A helical methionine, with a leucine beside it and a lysine one turn away, is the most distinctive residue on the patch we're looking at. The target is a TonB C-terminal domain-containing protein from Burkholderiales, and the binder is a 113-residue nanobody.

Target sequence: MKKLLLATAILVSSFSAFASEVAPAVDKQTCEKPVYPKSALMNEETGTVVLSVLIGPDGAVVDSKVEKSSGSKALDKATQKIYSSCKFKPGAKDGKPQQAWTKLEYVWSLS

Starting nanobody: QVQLVESGGGLVQPGRSLRLSCAASGYSDDFYYMAWYRQAPGKQRELVASIFFNNRTRYADSVKGRFTISRDNGKNTVYLQMNSLKPEDTAVYYCNVNVNEYWGQGTQVTVSS

This is the structural model for those sequences.
Amino acid sequence: MKKLLLATAILVSSFSAFASEVAPAVDKQTCEKPVYPKSALMNEETGTVVLSVLIGPDGAVVDSKVEKSSGSKALDKATQKIYSSCKFKPGAKDGKPQQAWTKLEYVWSLS
Amino acid sequence: QVQLVESGGGLVQPGRSLRLSCAASGYSDDFYYMAWYRQAPGKQRELVASIFFNNRTRYADSVKGRFTISRDNGKNTVYLQMNSLKPEDTAVYYCNVNVNEYWGQGTQVTVSS
Repeated sequence: MKKLLLATAILVSSFSAFASEVAPAVDKQTCEKPVYPKSALMNEETGTVVLSVLIGPDGAVVDSKVEKSSGSKALDKATQKIYSSCKFKPGAKDGKPQQAWTKLEYVWSLS
Repeated sequence: QVQLVESGGGLVQPGRSLRLSCAASGYSDDFYYMAWYRQAPGKQRELVASIFFNNRTRYADSVKGRFTISRDNGKNTVYLQMNSLKPEDTAVYYCNVNVNEYWGQGTQVTVSS
């Protein structure tokens, strides 16, 4: 059972030995620049994409899936392409890197 | 590689006009969306006007009836005609192509008496 309350000991000391899971984290500065897909521009398509991205223990992107579609397949695919280009800090369990899912959101707007 | 070169900015008195131009150079014929944005000091960049490949246009409410966006497809140039200028139009104006793809370096427009 995960104990998020154990995180409250962060300020108390570095002496705490906790069982913990750390989710993968994106380094957004490493992602390629978003490019609005031409078909989506021509059709004035916009929307929010929510992805789940599977990050290996070495920080590599192993898989991704669209959790919430923007309503545009082009925008959904473009979002997957952006996040597949990013570097991630891998997830960890008890300080050891592990394969884990993380959720990411991207908003496509014309204004 | 596409480069955007803006021109036409300057200092003008309220009520006067300016015409901004943005010429696109390089190898591309994919100008599906061309736009002007502006950013005043301490404010976020905002859309002023946009023109799509089918010549549909959109305008910010603050400039409707005063500004006109147009394009010259033969020269890959987009224009912004700015009439009845007000001090609140003071900003750096940026040319934009295809939303996230290309930006110009900006041209200053200052409206002051």

All the structures and outcomes here are model predictions, with no experiment behind them. Numbering runs straight along each chain, so these aren't Kabat or IMGT positions. Each step is built on, and compared with, the best design so far, which I'll call the baseline. Initially that's the starting nanobody, which the model can't place on the target with any confidence.

Step 1 is F53G/R58L in CDR2 with N98Q in CDR3, and the variant is predicted to bind less tightly than the baseline. It removes an aromatic ring and a positive charge and lengthens an amide. Neither design docks convincingly, so there are no contacts to explain the drop.

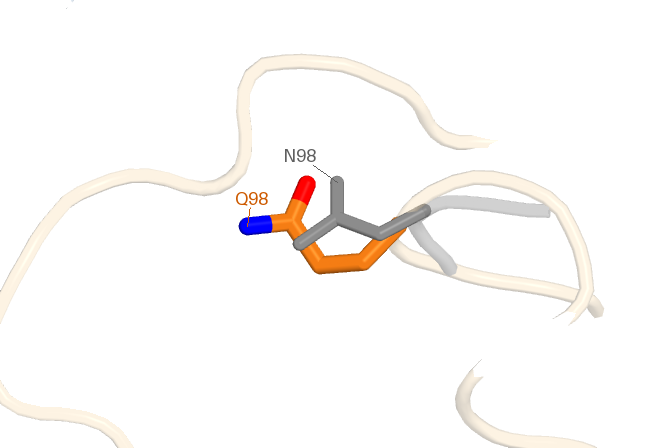
N98Q with the old binder overlaid on the new pose and no target residue near enough to draw; close-ups show old side chains in gray, new ones in orange and target residues in blue. Here and below, any dashes link polar atoms that lie close in one sampled model; the discussion ignores those that don't recur across predictions.

The short version for step 2, D30S/Y32N: worse predicted binding. CDR1 trades an acid and an aromatic for small polar groups, and the binder's position remains uncertain.

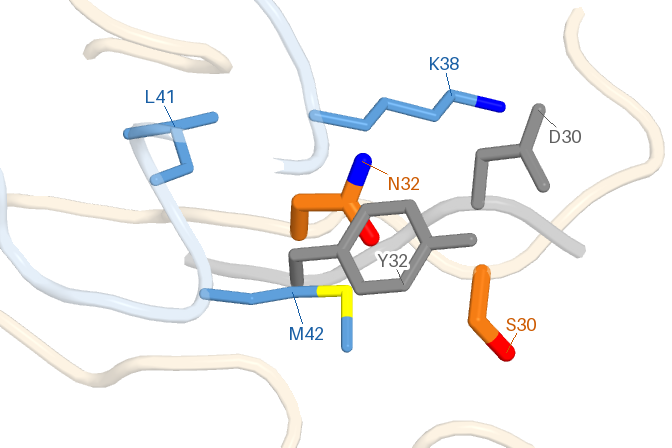
D30S/Y32N with target K38, L41 and M42.

Were the binder to take on V99E/E101L in step 3, the predicted result would be a loss of binding. This effectively swaps a hydrophobic and an acidic position in CDR3, again with no reliable interface to interpret.

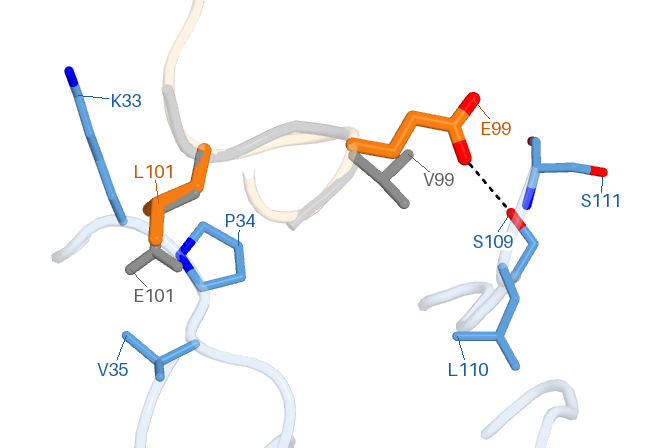
V99E/E101L near target K33 to V35 and S109 to S111, with the old binder overlaid on the new pose.

In step 4, Y32F/R56S underperforms the baseline in predicted binding. CDR1 loses a hydroxyl and CDR2 a positive charge, and the placement stays unresolved.

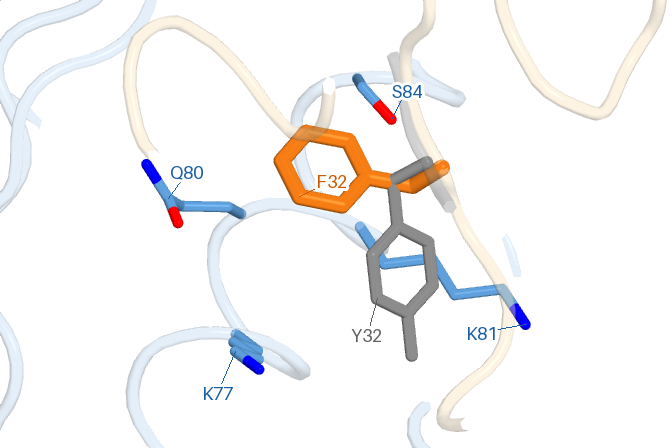
Y32F near target K77, Q80, K81 and S84, with the old binder overlaid on the new pose.

Step 5, D30Y/F52D/R58K, is expected to bind less tightly than the baseline. CDR1 gains a ring while CDR2 exchanges one for an acid and swaps arginine for lysine. No trustworthy pose emerges to say which matters.

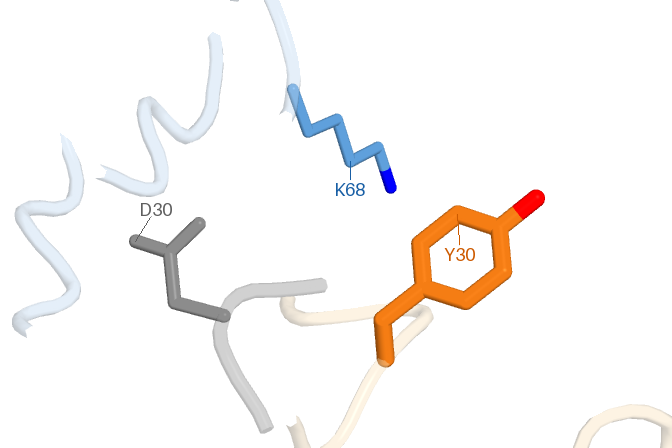
D30Y near target K68, with the old binder overlaid on the new pose.

For step 6, D30G/V99W, the short answer is worse computed binding. A more flexible CDR1 and a bulkier CDR3 still don't settle the binder anywhere, so the baseline remains the starting sequence.

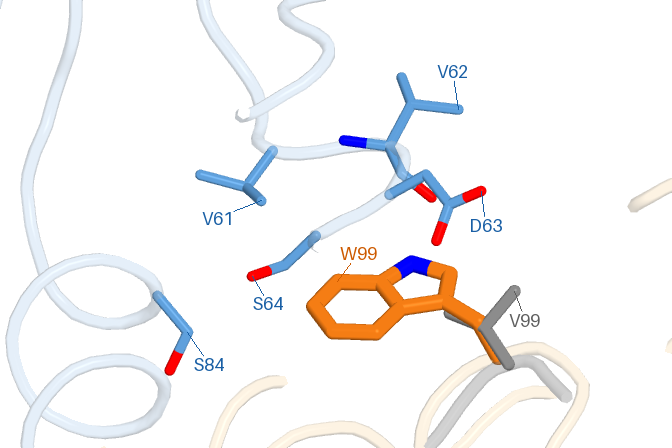
V99W near target V61 to S64 and S84, with the old binder overlaid on the new pose.

Give the binder Y33R/F52L in step 7 and the predicted result is a large improvement in binding. There is now a well-defined complex. In CDR1, R33 lies against target L41 and L110 and hydrogen bonds to the L110 backbone. In CDR2, L52 rests on target M42 and E44.

Arginine plausibly suits this spot because its hydrocarbon stem can cover leucines while its tip reaches a backbone carbonyl. The substitutions arrive together, though, so neither gets sole credit. Both carry forward.

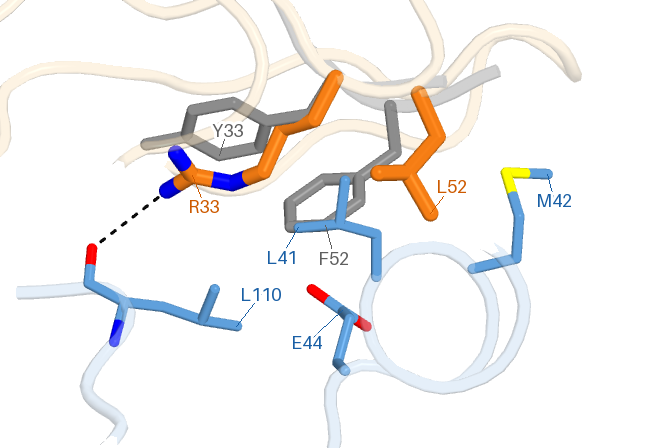
Y33R/F52L with target L41, M42, E44 and L110.

Step 8's N55G/E101W outperforms the baseline in modelled binding. Position 55 in CDR2 makes no consistent contact before or after. In CDR3, E101 lies against target V35 and makes a backbone hydrogen bond to K33, whereas W101 keeps V35 and bonds to the Y36 backbone instead. Binder N100 also bonds to that backbone, while binder L47 leaves target S111.

CDR3 seems to fit this target loop better, although the glycine could be helping indirectly. This pair joins the baseline.

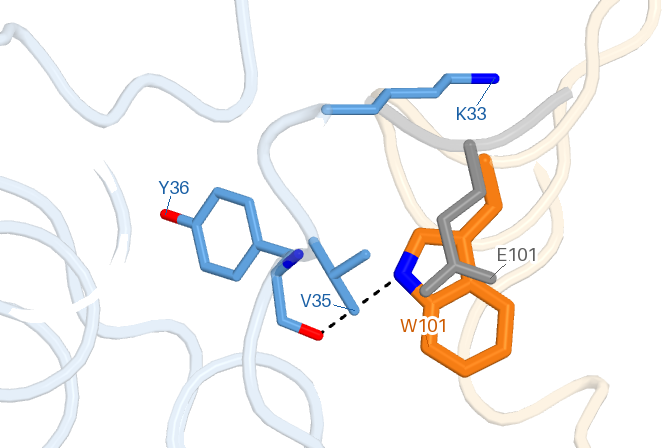
E101W with target K33, V35 and Y36.

Taken together, Y32G/W101M in step 9 is predicted to bind far less tightly than the baseline. Binder Y32 normally covers K38, L41 and M42 on the target helix, and W101 holds the loop at V35 and Y36. With both rings gone the model can no longer place the binder, perhaps because too much contact surface disappears at once.

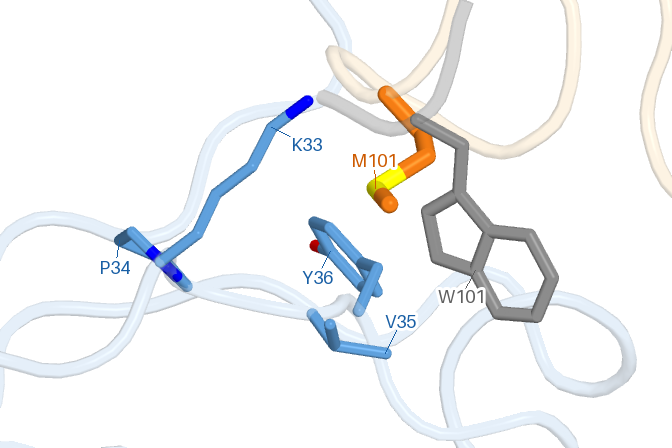
W101M near target K33 to Y36, with the variant overlaid on the earlier design's pose.

The short version for step 10, R33K/R58G: much worse predicted binding. In the baseline, R33 spans target L41 and L110, and R58 forms a salt bridge with target E44. Lysine keeps the charge but lacks arginine's flat, multi-donor tip, and glycine can't replace the bridge. Either could explain why the pose becomes unreliable.

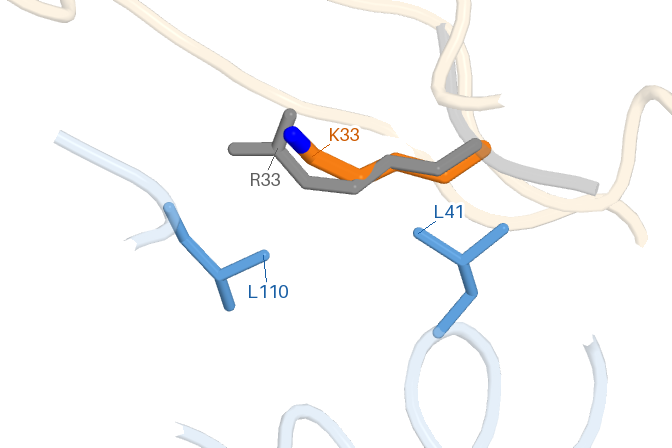
R33K near target L41 and L110, with the variant overlaid on the earlier design's pose.

With Y32I/F53I/N98D in step 11, the predicted result is an improvement in binding. I32 covers the same target K38, L41 and M42 as the tyrosine. I53 reaches M42, where the phenylalanine has no lasting contact. D98 keeps the asparagine's contact with L41 and adds a salt bridge to K38. Meanwhile binder W101 shifts from target V35 to K33, and binder N100 lets go of P34 and the Y36 backbone.

My reading is that hydrophobic cover and a matched charge at the helix outweigh those loop contacts, though the individual contributions aren't separable. All three substitutions carry forward.

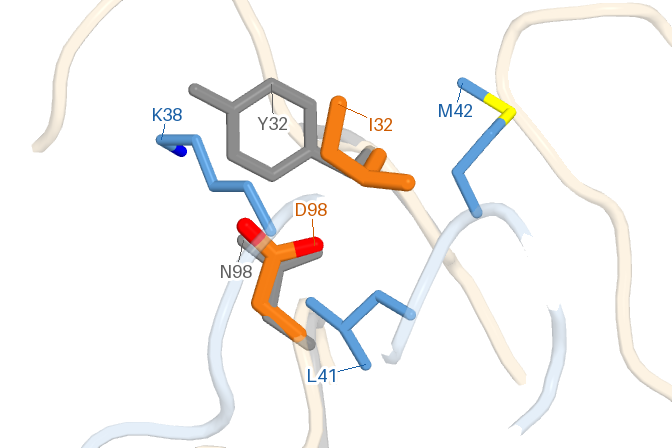
Y32I/N98D with target K38, L41 and M42.

In step 12, I32T/R33L falls far below the baseline in predicted binding. T32 keeps target L41 and M42 but loses K38. L33 keeps L41 but loses L110, including the hydrogen bond, which a leucine side chain can't make. Binder L52 and I53 also come away from E44 and M42. A new backbone hydrogen bond between binder D30 and target K38 apparently can't compensate.

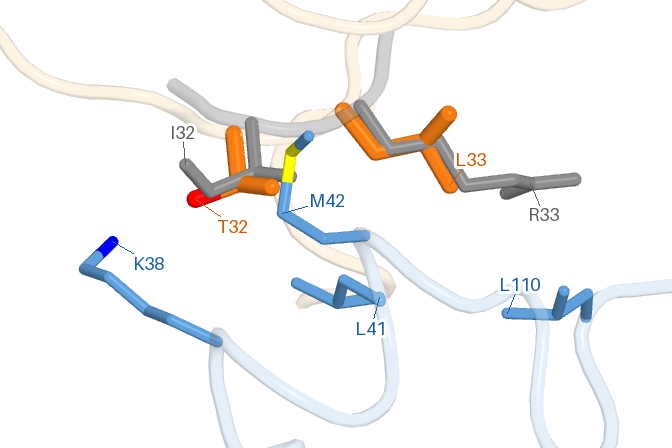
I32T/R33L with target K38, L41, M42 and L110.

Step 13, D30N/D98Q, is expected to bind less tightly than the baseline. Binder D30 only grazes target K38, so the asparagine has little to lose there. Q98 still touches L41, but the K38 salt bridge is gone. Binder N100 and W101 recover loop contacts given up in step 11, yet the design still slips, which suggests that the charge pair is worth more.

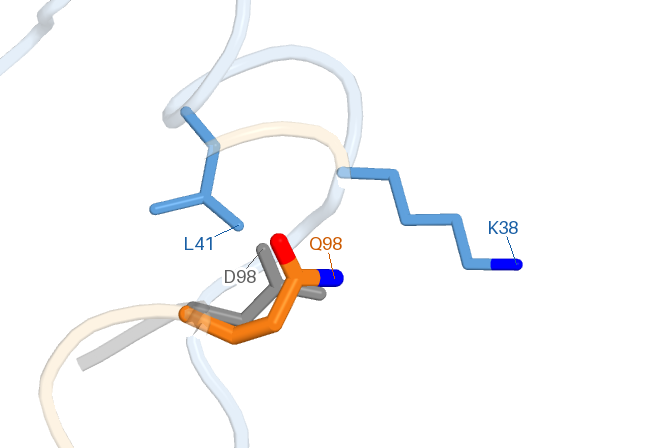
D98Q with target K38 and L41.

In brief, step 14's L52W/D98L means worse modelled binding. Compared with the leucine's contact at target E44, W52 adds M42 and a hydrogen bond to the L41 backbone. L98, however, holds neither K38 nor L41. Binder D29 takes over the K38 salt bridge and R56 bonds to the M42 backbone, but framework Y37 loses its bond to the L110 backbone and R58 no longer lies against E44. The tryptophan looks productive locally, but its own effect is unknown.

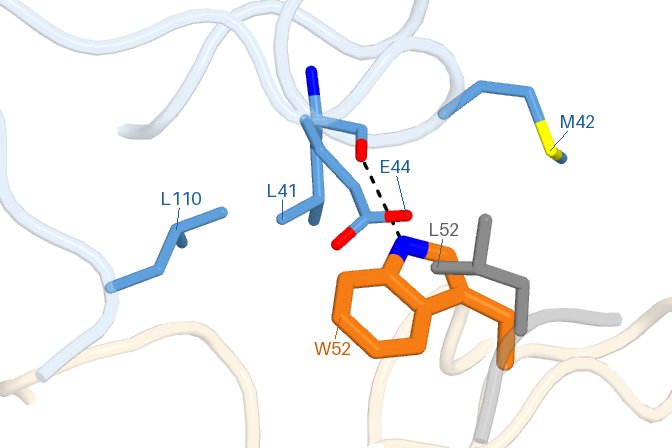
L52W with target L41, M42, E44 and L110.

Were the binder to take on I32Y/W101E in step 15, the predicted result would be a large loss of binding. The baseline has I32 on the target helix and W101 against K33, while the variant has no dependable pose. Y32 and E101 both belong to the well-docked step 7 design, so context evidently matters. One guess is that E101 is less welcome with the acidic D98 nearby.

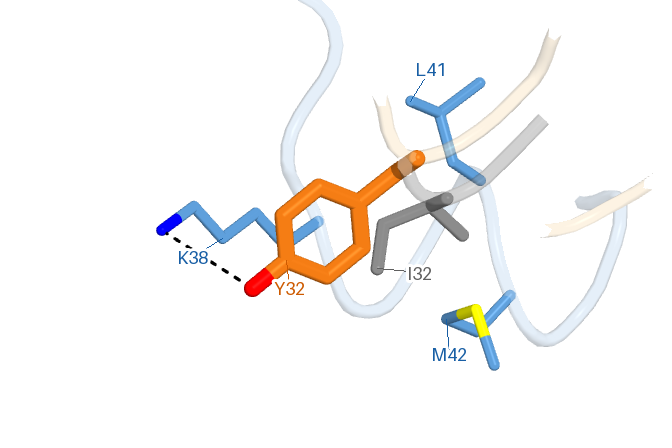
I32Y with target K38, L41 and M42.

Step 16, I32Y/L52I/W101E, underperforms the baseline by a wide margin in predicted binding. It repeats the previous pair and moves the side-chain branch at position 52, which normally touches target E44. The pose is again uncertain, so L52I offers no rescue, but we can't call it harmful by itself.

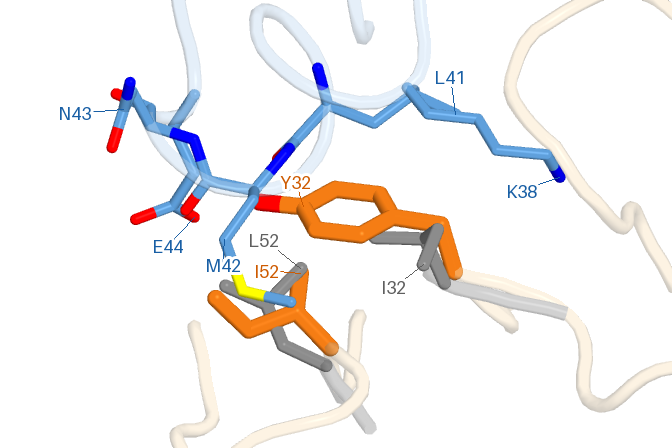
I32Y/L52I near target K38 and L41 to E44, with the variant overlaid on the earlier design's pose.

Taken as a pair, I32V/D98Y in step 17 is predicted to bind far less tightly than the baseline. Both positions lose target K38: the shorter valine retains only L41 and M42, and the tyrosine touches L41 without a salt bridge. Binder D29 pairs with K38 and W101 bonds to the P34 backbone. As in step 14, moving the bridge to D29 doesn't seem to be an adequate replacement.

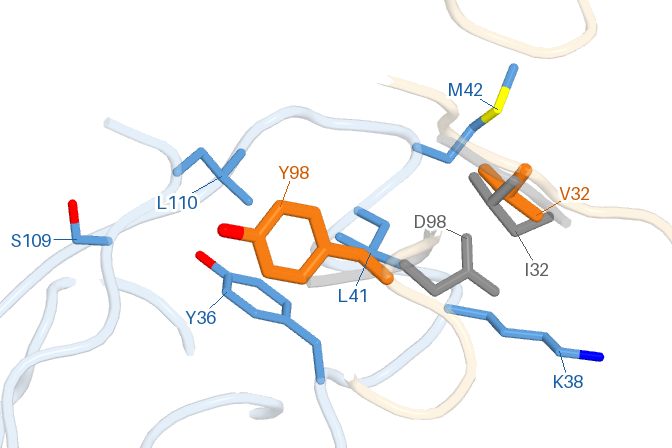
I32V/D98Y with target Y36, K38, L41, M42, S109 and L110.

The short version for step 18, Y27P/D98R: worse predicted binding. Position 27 in CDR1 stays clear of the target either way, though proline could reshape the loop. R98 loses target K38 and L41, consistent with repulsion from the lysine. Binder Y37 also loses its L110 hydrogen bond, while new contacts from binder L47, N54 and W101 don't appear to make up the difference.

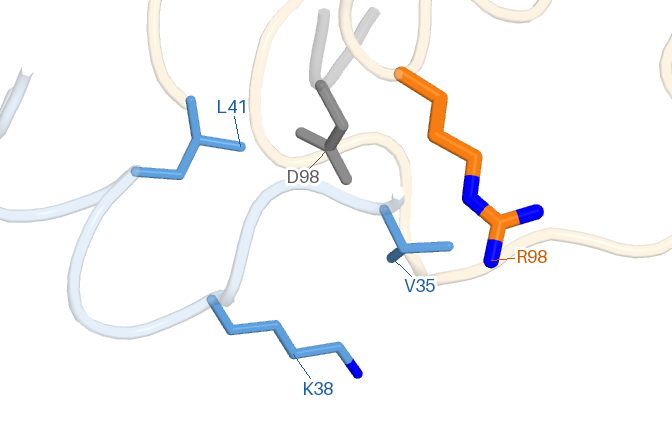
D98R with target V35, K38 and L41.

That leaves the step 11 design as the best overall. It carries Y32I/Y33R/F52L/F53I/N55G/N98D/E101W, has a confidently modelled interface, and is predicted to bind far better than the start.

Final nanobody: QVQLVESGGGLVQPGRSLRLSCAASGYSDDFIRMAWYRQAPGKQRELVASILINGRTRYADSVKGRFTISRDNGKNTVYLQMNSLKPEDTAVYYCNVDVNWYWGQGTQVTVSS

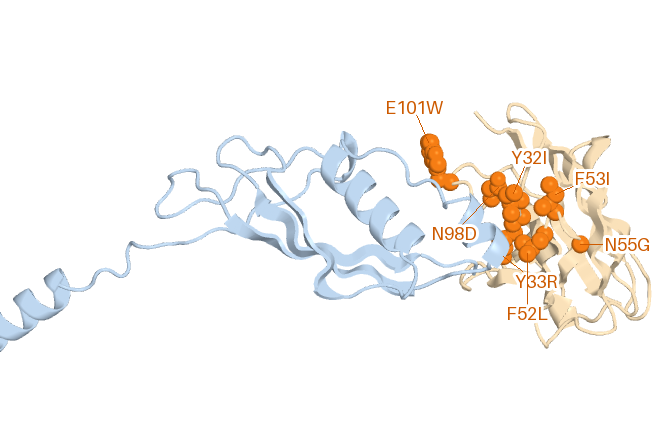
The final complex, with the target in pale blue, the binder in pale orange and side chains that differ from the start as orange spheres.

So what does this target want? The predictions favor hydrophobic cover over its helix at K38, L41 and M42, supplied by binder I32 and I53, plus a short acid at binder 98 to pair with K38. They favor arginine at binder 33, spanning target L41 and L110 and bonding to the L110 backbone along with framework Y37. Target E44 takes salt bridges from binder R56 and R58, with L52 alongside. On the target's loop, binder V99 rests against Y36 and the large aromatic W101 against K33.

The predictions disfavor shrinking position 32 below isoleucine, replacing R33 or W101, stripping R58, and putting a neutral or positive residue at 98. Each of those is tested only alongside another substitution, so the evidence is firmest where the pattern repeats, as it does for keeping an acid at binder 98 opposite target K38.